The target is a NUDIX family hydrolase.

Target sequence: MELWDLYNADGIKTGNVIKRGNSIEDGYYHLAVEVWILNSNSQILIQKRSKSKKTLPNMWGMTTGCIVSGEESLEGAIREAKEEIGIDITKDEMKIFRSMTHEDTLWDVYLVKKEYDISKAILQEEEVSDIKWVSTDEIRQLLKEGLFFEYPEIYELLSEIDNNKLNI

Starting antibody Fv, with the heavy and light chains each numbered sequentially: VH: EVQLQQSGAELVRAGSSVKMSCKASGYNITDDDMNWVKQRPGQGLEWIGYIDPEDGKTKYNEKFKGKTTLTVDKSSSTAYMQLRSLTSEDSAVYFCARKVFDFTNSFFAYWGQGTTLTVSS VL: DIQMTQTTSSLSASLGDRVTISCRASQDIFKKLNWYQQKPDGTVSLLIYYASNLESGVPSRFSGSGSGTDYSLTISNLEQEDIATYFCQQGRRNSTTFGGGTKLEIK

This is the structural model for those sequences.
């Protein structure tokens, strides 16, 4: 049973806890993370949802996950990346890009500059079927084809990567 | 294969109570909440409430508070709905449905076949 | 509380037609809109989730679209087996409200 801490709009834990997928009353939020990993060639590490996933099977996207009860945002971001694609990221490598609200969810979007040999990756096969390094233009092509998840911030972030405006 | 098998049709007198069942198979009943939906003849679908099979916590549509009691028996993988103080307005088909949550979204992916309740005066 | 409106309660169309069924929410539901098909025998099944994603086994002639408060279900090339009642359902904040349904018939 996966439990979530509930937060207020300012990102402060309320002390309330719910089961994953239970209704979330107005004024409360759960927390999720999104991890963007960039290499020295300005390529982005993307992952493909397993065909066995109920929602959006075979869809490309970023490493994402919900923060479980008792966990902090940064800790959960590191855990999700390790669990899904086997990458070890340290706290010092993680930089917050944005904290934002979307519907019932607070999102912490992290940026990481890190090399990763994908030929040696250990994927969580029930969640992830593939990973690859891609350019921003390759992501735009996948978006045009409906094969990449359209995150609310996606075009802004791709533009910032193209223009070297990221502080990482 | 996920299946939700509901108990058979009921014919009951006004003023009495009825308890109907929904047996889950093909998954662990504690994985997701069990939801119940009412449909009067020729009418739409109306959400009644859910039960969390792990701890027995319930949430009801306000319209059904006091009318409905949801329970679960984890050992038999069976959810139950009891309706009390029956009137002709309770004559309907009642569905159980498993709500699946995956990635920020939820939906009723699996439905029982429905239990028809007829309340006679 | 979120109200879900399907203004067309009944719709007649010919085999082979393109049919569009509308659903409107009283406030933004962030594409958390699902569609269900109820066959004449009373069985209910998931058709579309998250506004536009087809459930496994659903024919490609079905499609969903929309955002914000306005959503639609489209059937291209209507077939006899598509005769059913179609319900939208919102899931904002993991809550549940169904639309009133649209009954589709062959004329």
């Amino acid at each position: 049973m996966e439990l979530w801490d509930l937060y207020n709009a300012d990102g402060i834990k309320t002390g309330n806890v719910i089961k994953r997928g239970n209704s979330i009353e107005d004024g409360y939020y759960h927390l999720a993370v999104e991890v963007w990993i960039l290499n020295s060639n300005s390529q982005i590490l993307i992952q493909k949802r397993s065909k066995s996933k109920k929602t959006l099977p075979n869809m490309w996207g970023m490493t994402t996950g919900c923060i479980v009860s008792g966990e902090e945002s940064l800790e959960g971001a590191i855990r999700e990346a390790k669990e899904e694609i086997g990458i070890d990221i340290t706290k010092d490598e993680m930089k917050i890009f944005r904290s934002m609200t979307h519907e019932d969810t607070l999102w912490d979007v992290y940026l990481v500059k890190k090399e990763y040999d994908i030929s040696k990756a250990i994927l969580q096969e029930e969640e992830v079927s593939d990973i690859k390094w891609v350019s921003t233009d390759e992501i735009r092509q996948l978006l045009k084809e409906g094969l990449f998840f359209e995150y609310p911030e996606i075009y802004e972030l791709l533009s910032e990567i193209d223009n070297n405006k990221l502080n990482i | 294969e996920v299946q939700l098998q509901q108990s058979g049709a009921e014919l009951v007198r006004a003023g009495s109570s009825v308890k109907m069942s929904c047996k889950a198979s093909g998954y662990n009943i504690t994985d997701d909440d069990m939801n119940w939906v009412k449909q009067r003849p020729g009418q739409g679908l109306e959400w009644i409430g859910y039960i969390d099979p792990e701890d027995g916590k319930t949430k009801y549509n306000e319209k059904f508070k006091g009318k409905t009691t949801l329970t679960v028996d984890k050992s038999s993988s069976t959810a139950y709905m009891q309706l009390r103080s029956l009137t002709s307005e309770d004559s309907a088909v009642y569905f159980c449905a498993r709500k699946v949550f995956d990635f920020t979204n939820s939906f009723f992916a699996y439905w029982g076949q429905g239990t028809t309740l007829t309340v006679s005066s | 509380d979120i109200q879900m409106t399907q203004t067309t309660s009944s719709l007649s169309a010919s085999l082979g037609d393109r049919v569009t069924i509308s659903c409107r929410a009283s406030q933004d539901i962030f594409k958390k809109l699902n569609w269900y098909q109820q066959k004449p025998d009373g069985t209910v099944s998931l058709l579309i989730y998250y506004a536009s994603n087809l459930e496994s086994g659903v024919p490609s002639r079905f499609s969903g679209s929309g955002s914000g408060t306005d959503y639609s279900l489209t059937i291209s090339n209507l077939e006899q087996e598509d005769i059913a009642t179609y319900f939208c359902q919102q899931g904002r904040r993991n809550s549940t409200t169904f639309g009133g349904g649209t009954k589709l018939e062959i004329k």

All structures and mutation effects described here come from computational prediction, not from measurement.

## Variant 1: heavy 99 and 101, light 30

The mutations are heavy lysine 99 to arginine, heavy phenylalanine 101 to tyrosine and light phenylalanine 30 to tryptophan. Heavy Lys99 grazes target Gly21, heavy Phe101 rests against target Trp4, Arg20 and Gly21, and light Phe30 lies on target His102 and Glu103.

Predicted affinity is much lower, so the starting antibody remains the working design. No reliable placement emerges. Each replacement is larger, so crowding is possible, but none can be blamed individually.

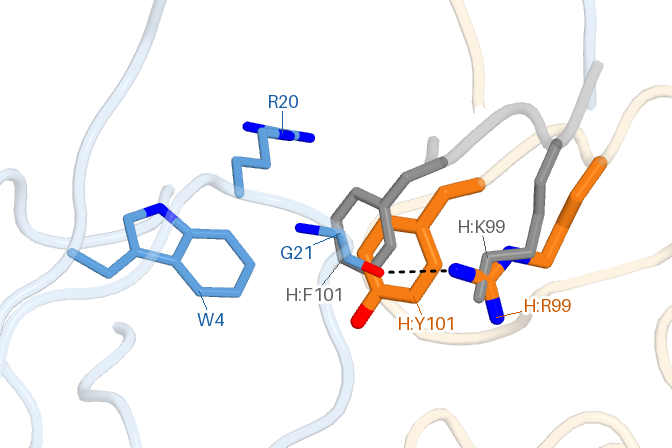
Heavy phenylalanine 101 to tyrosine and lysine 99 to arginine near Trp4, Arg20 and Gly21, with old side chains gray, new ones orange and target residues blue. In every panel, a dashed line is a polar contact in that particular model; the discussion ignores those that don't recur across predictions.

## Variant 2: heavy 57, light 93

Here we change heavy lysine 57 to aspartate and light arginine 93 to lysine. Heavy Lys57 has no lasting contact. Light Arg93 forms a salt bridge with target Asp26 and hydrogen bonds to the target backbone at Ile24, Glu25, Tyr28 and Glu103.

The variant is predicted to bind more tightly and becomes the working design. The antibody shifts, and light Lys93 pairs with target Glu25. Heavy Asp57 and Asp55 now form salt bridges with target Lys19, while heavy Asp33 loses its own. Replacing a positive charge with a negative one beside that lysine plausibly helps.

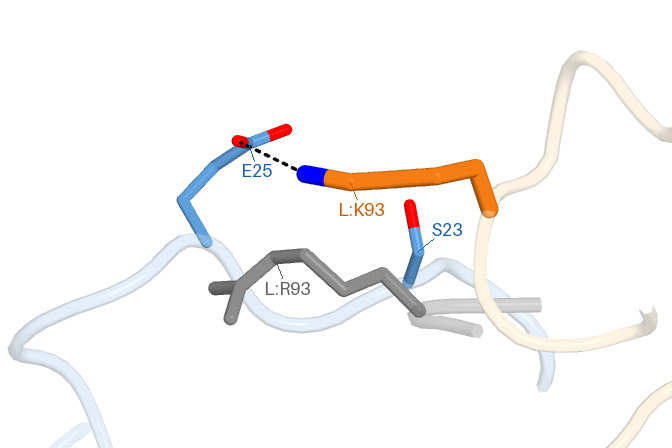
Light arginine 93 to lysine near target Ser23 and Glu25, with the old binder superimposed on the new pose.

## Variant 3: heavy 54 and 102, light 92

This variant takes heavy glutamate 54 to arginine, heavy aspartate 102 to serine and light arginine 92 to tyrosine. Heavy Glu54 touches target Met1, and heavy Asp102 pairs with target Arg49 and hydrogen bonds to Thr55. Light Arg92 engages target Asp26 and the Ile24 backbone.

Predicted binding is greatly reduced, and the mutations are dropped. The complex is too uncertain to read, though losing the charge pairs with target Arg49 and Asp26 is a likely cost.

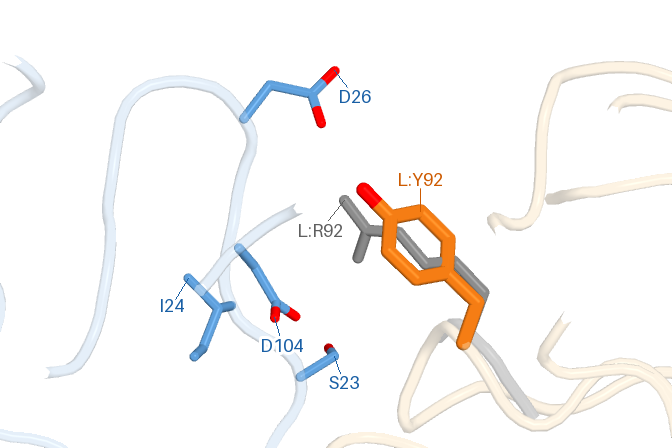
Light arginine 92 to tyrosine near target Ser23, Ile24, Asp26 and Asp104, with the variant overlaid on the earlier pose.

## Variant 4: heavy 55 and 106, light 50

Next come heavy aspartate 55 to asparagine, heavy serine 106 to lysine and light tyrosine 50 to phenylalanine. Heavy Asp55 pairs with target Lys19, heavy Ser106 brushes target Gly21, and light Tyr50 hydrogen bonds to target Glu103.

The set is predicted to weaken binding and is not kept. None of the new residues holds a steady contact. Asparagine lacks the charge and phenylalanine the hydroxyl, so even these conservative changes probably cost polar interactions.

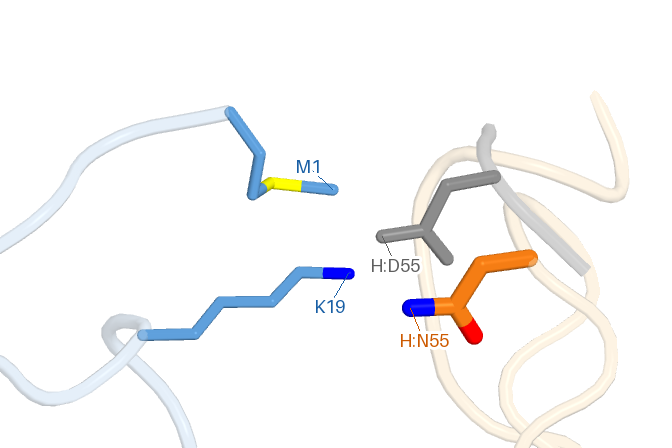
Heavy aspartate 55 to asparagine near target Met1 and Lys19.

## Variant 5: heavy 32 and 100, light 92

We change heavy aspartate 32 to tyrosine, heavy valine 100 to alanine and light arginine 92 to threonine. Heavy Val100 packs against target Lys54, which heavy Asp32 only skims. Light Arg92 reaches target Ile24 and Asp26.

This antibody is predicted to bind far more weakly, and the working design stands. No dependable pose is found. Threonine is short and neutral, so it presumably cannot replace the arginine's salt bridge, and alanine offers less packing surface.

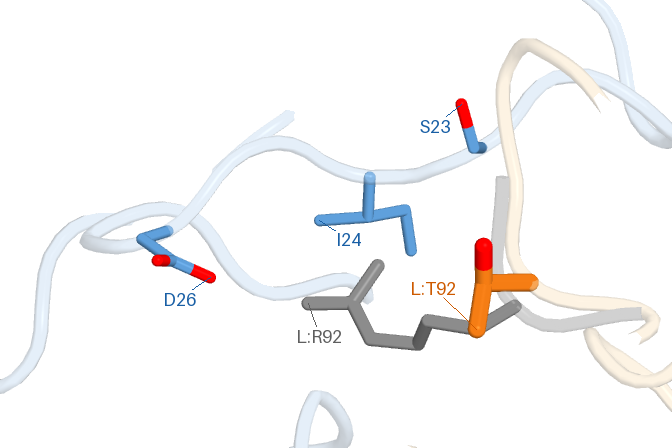
Light arginine 92 to threonine near target Ser23, Ile24 and Asp26, with the variant overlaid on the earlier pose.

## Variant 6: heavy 101, light 93

Heavy phenylalanine 101 to tyrosine returns, now with light lysine 93 to leucine. The phenylalanine sits against target Trp4, Arg20 and Gly21, and the lysine pairs with target Glu25.

Predicted affinity is much lower, so neither is retained. The pose is unresolved. Leucine cannot form a salt bridge, and the tyrosine hydroxyl may fit poorly, although that mutation is never tested alone.

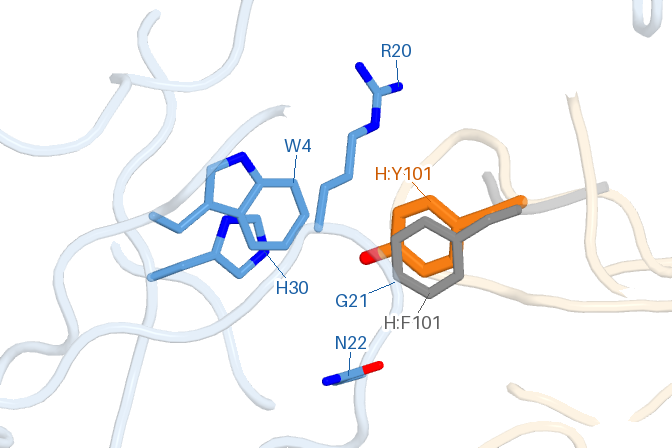
Heavy phenylalanine 101 to tyrosine among target Trp4, Arg20, Gly21, Asn22 and His30.

## Variant 7: heavy 101 and 103

Both mutations lie in CDR-H3: heavy phenylalanine 101 to aspartate and heavy phenylalanine 103 to threonine. The first ring covers target Trp4, Arg20 and Gly21, and the second meets target Thr55, Leu56 and Phe149.

The pair is predicted to weaken binding sharply and is discarded. Heavy Asp101 keeps only a backbone hydrogen bond to target Arg20, and heavy Thr103 scarcely reaches target Gly21. Small polar side chains apparently cannot replace the nonpolar surface these rings bury.

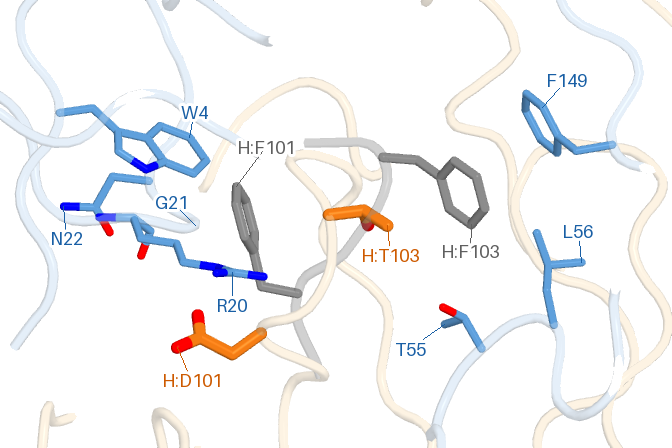
Heavy phenylalanine 101 to aspartate and phenylalanine 103 to threonine, with target Trp4, Arg20, Gly21, Asn22, Thr55, Leu56 and Phe149.

## Variant 8: light 49 and 94

The mutations are light tyrosine 49 to aspartate and light asparagine 94 to glycine. Light Tyr49, a framework residue, lies on target Thr55 and hydrogen bonds to the Leu56 backbone. Light Asn94 packs and hydrogen bonds with target Asn22 and Ser23.

Predicted binding is reduced, leaving the working design as it is. Light Asp49 engages target Thr55 but misses Leu56, while light Gly94 retains just its backbone bond to target Ser23. Lost side-chain reach is a reasonable explanation.

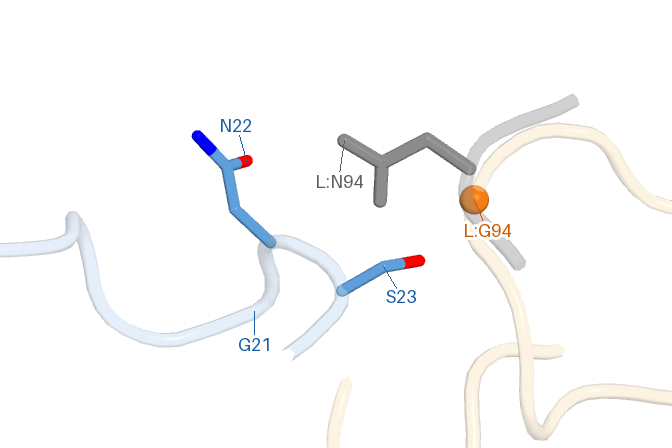
Light asparagine 94 to glycine beside target Gly21, Asn22 and Ser23.

## Variant 9: heavy 55 and 100, light 30

We try heavy aspartate 55 to glutamate, heavy valine 100 to isoleucine and light phenylalanine 30 to isoleucine. The original residues contact target Lys19, Lys54 and Glu103, respectively.

The variant is predicted to bind much more weakly and is set aside. Heavy Ile100 still meets target Lys54, and light Ile30 touches target Glu103 and Asp104. Heavy Glu55 lies against target Met1 and no longer pairs with Lys19, suggesting that length matters there as well as charge.

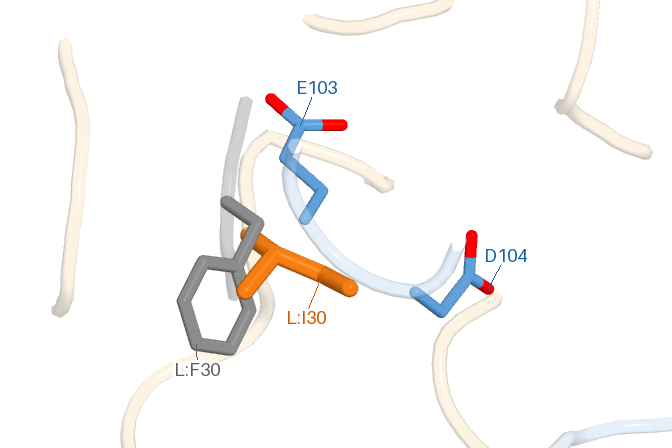
Light phenylalanine 30 to isoleucine beside target Glu103 and Asp104.

## Variant 10: heavy 105, light 30 and 96

This variant combines heavy asparagine 105 to isoleucine, light phenylalanine 30 to tyrosine and light threonine 96 to phenylalanine. Of the old residues, only light Phe30 has a steady contact, with target Glu103.

Predicted affinity is higher, and all three enter the working design. Heavy Ile105 packs against target Leu56, light Tyr30 spans target His102 and Glu103, and heavy Asp102 gains a salt bridge with target Lys53. The isoleucine–leucine contact is a plausible hydrophobic gain. Light Phe96 stays off the target, so contacts reveal no role for it.

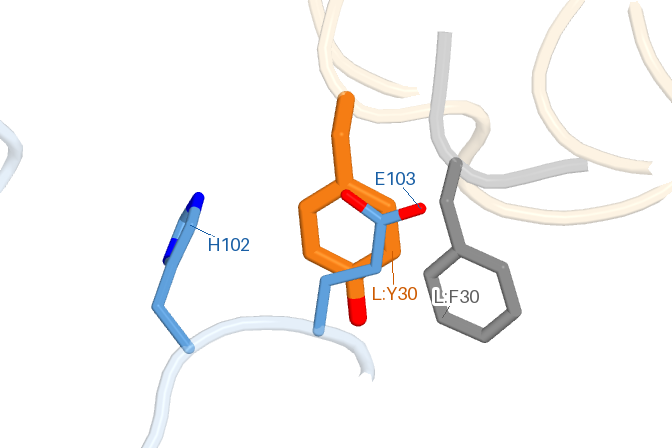
Light phenylalanine 30 to tyrosine beside target His102 and Glu103.

## Variant 11: heavy 59, light 93

Now we take heavy lysine 59 to arginine and light lysine 93 to glutamate. Heavy Lys59 has no regular partner, whereas light Lys93 now engages target Asp26 and the Ile24 backbone.

These mutations are predicted to weaken binding and are not adopted. Heavy Arg59 also finds no partner, and light Glu93 merely brushes target Ser23. Reversing the charge beside an acidic target loop is the likelier cause.

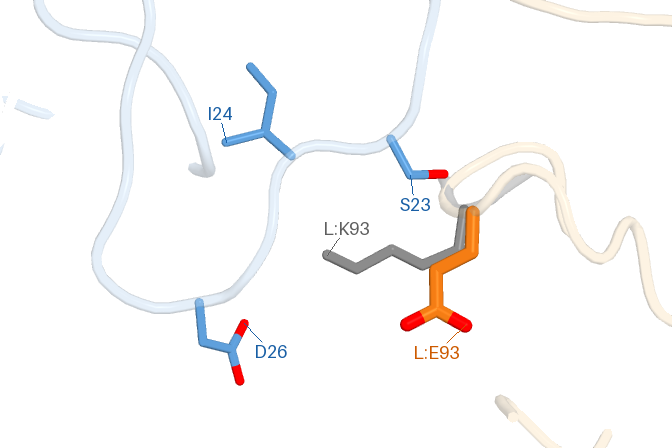
Light lysine 93 to glutamate near target Ser23, Ile24 and Asp26.

## Variant 12: heavy 107, light 30 and 50

The changes are heavy phenylalanine 107 to serine, light tyrosine 30 to lysine and light tyrosine 50 to lysine. Heavy Phe107 lies against target Lys54 and Thr55, light Tyr30 against target His102 and Glu103, and light Tyr50 against target Phe149.

Predicted binding is greatly reduced, so the rings stay. Heavy Ser107 loses contact, and light Lys30 only grazes the target. Light Lys50 pairs with target Glu103, but light Lys32 and Arg92 lose their bridges to it. The variant seems to sacrifice packing merely to swap charge partners.

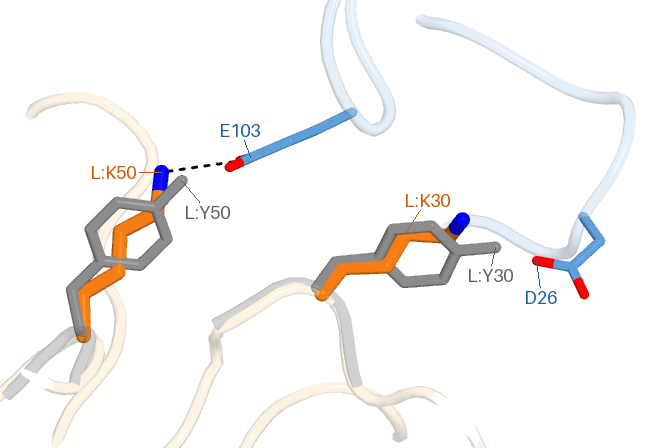
Light tyrosine 30 to lysine and tyrosine 50 to lysine near target Asp26 and Glu103, with the old binder superimposed on the new pose.

## Variant 13: heavy 101, light 55 and 94

We change heavy phenylalanine 101 to valine, light glutamate 55 to glutamine and light asparagine 94 to threonine. Heavy Phe101 covers target Trp4, Arg20 and Gly21, light Glu55 pairs with target Lys54, and light Asn94 hydrogen bonds with target Gly21 and Ser23.

The result is predicted to bind more weakly and is not carried forward. Light Thr94 holds target Ser23, but light Gln55 loses the salt bridge and heavy Val101 no longer reaches target Trp4. Hydrophobicity without the ring's size and shape appears insufficient.

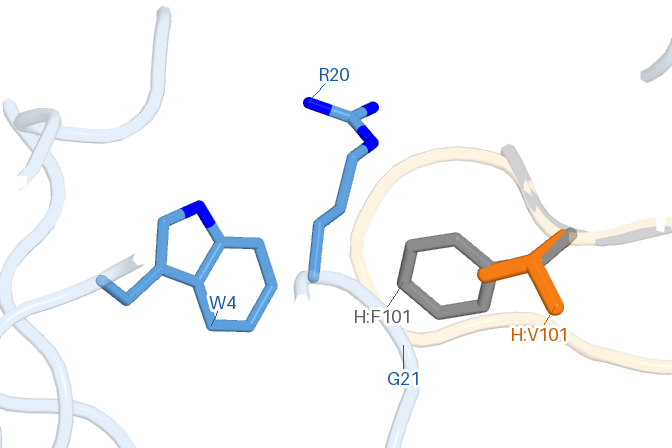
Heavy phenylalanine 101 to valine near target Trp4, Arg20 and Gly21.

## Variant 14: heavy 103, light 92

Heavy phenylalanine 103 to asparagine is paired with light arginine 92 to histidine. The phenylalanine packs against target Leu56 and Phe149, and the arginine now forms a salt bridge with target Glu103.

Predicted affinity is lower, and both are dropped. Heavy Asn103 makes only glancing contact, while light His92 hydrogen bonds to target Glu103. Lost hydrophobic packing and a lost charge pair may both contribute.

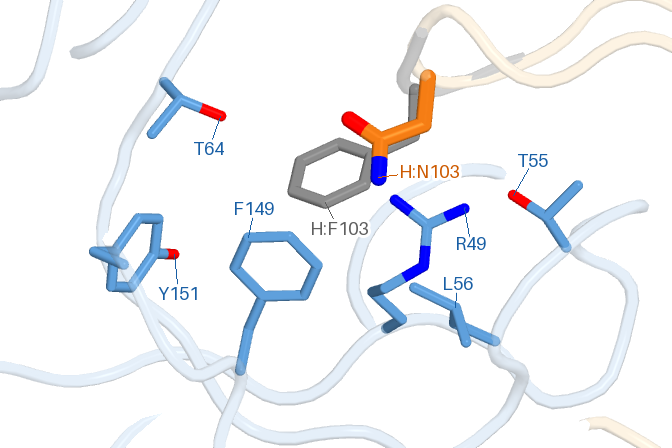
Heavy phenylalanine 103 to asparagine among target Arg49, Thr55, Leu56, Thr64, Phe149 and Tyr151.

## Variant 15: heavy 100 and 104, light 94

The mutations are heavy valine 100 to isoleucine, heavy threonine 104 to phenylalanine and light asparagine 94 to threonine. Heavy Val100 touches target Lys54, heavy Thr104 has no steady contact, and light Asn94 engages target Gly21 and Ser23.

Predicted binding is improved, making this the working design. Heavy Phe104 packs against target His30, Cys66 and Trp107, on the target's strands. Heavy Ile100 stays on target Lys54, and light Thr94 hydrogen bonds to target Ser23. Those two also appear in variants 9 and 13, so the new ring, covering a largely nonpolar patch, is the likeliest contributor, though it is not isolated.

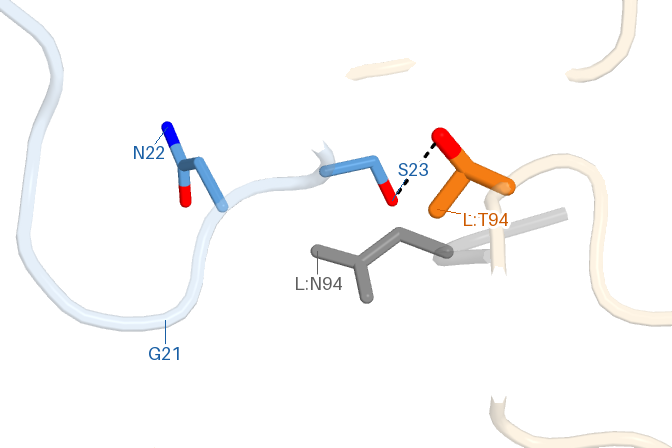
Light asparagine 94 to threonine beside target Gly21, Asn22 and Ser23.

## Variant 16: heavy 50 and 100, light 49

Here we take heavy tyrosine 50 to leucine, heavy isoleucine 100 to glycine and light tyrosine 49 to glycine. Heavy Tyr50 hydrogen bonds to target Asn22, heavy Ile100 meets target Lys54, and light Tyr49 engages target Thr55 and Leu56.

The combination is predicted to weaken binding severely and is rejected. All three positions lose contact, and heavy Ile105 leaves target Thr55 and Leu56. The glycines probably remove support around that target loop.

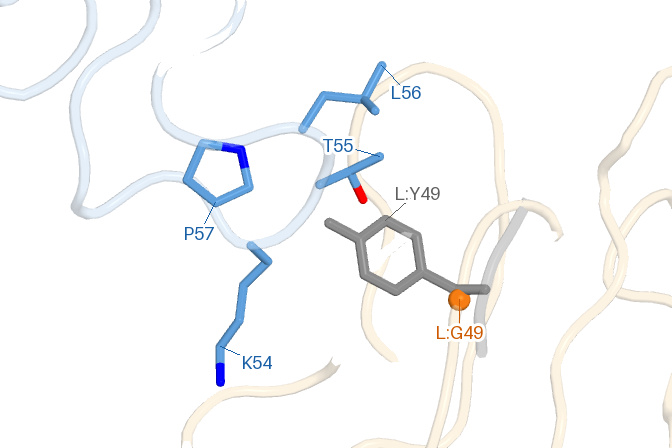
Light tyrosine 49 to glycine near target Lys54, Thr55, Leu56 and Pro57.

## The resulting design

Variant 15 is the best overall and is predicted to bind far more tightly than the starting antibody. It carries heavy Asp57, Ile100, Phe104 and Ile105, and light Tyr30, Lys93, Thr94 and Phe96.

Final sequence: VH: EVQLQQSGAELVRAGSSVKMSCKASGYNITDDDMNWVKQRPGQGLEWIGYIDPEDGDTKYNEKFKGKTTLTVDKSSSTAYMQLRSLTSEDSAVYFCARKIFDFFISFFAYWGQGTTLTVSS VL: DIQMTQTTSSLSASLGDRVTISCRASQDIYKKLNWYQQKPDGTVSLLIYYASNLESGVPSRFSGSGSGTDYSLTISNLEQEDIATYFCQQGRKTSFTFGGGTKLEIK

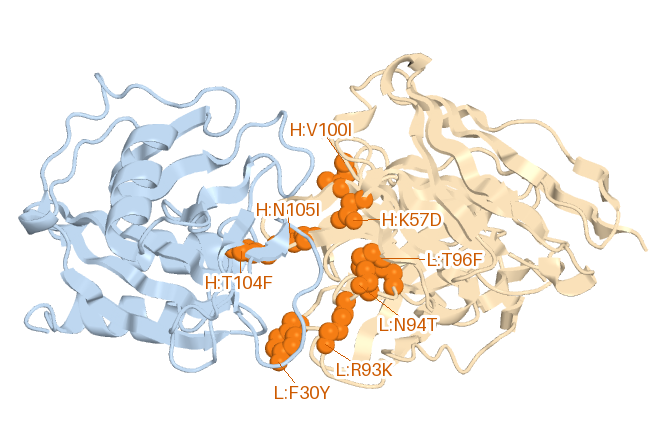
The final complex, with the target pale blue, the binder pale orange and side chains that differ from the start as orange spheres.

Because the mutations come in groups, preferences at single positions are inferences. The predictions favor a hydrophobic CDR-H3, with phenylalanine at heavy 101 against target Trp4, at heavy 103 against target Leu56 and Phe149, and at heavy 104 against target His30, Cys66 and Trp107. Heavy Ile100, Ile105 and Phe107, with light Tyr49, cover the target loop from Lys54 to Leu56.

Around this core, they favor complementary charges. Heavy aspartates 52, 55 and 57 face target Lys19, heavy Asp102 faces target Arg49 and Lys53, and light Glu55 faces target Lys54. Light Lys32, Arg92 and Lys93 meet target Glu103 and Asp26, with light Tyr30 packed alongside.

The predictions disfavor trading interface rings for small or charged residues, altering heavy Phe101 or Asp55 even conservatively, cutting contact side chains back to glycine, and removing the positive charge at light 92 or 93.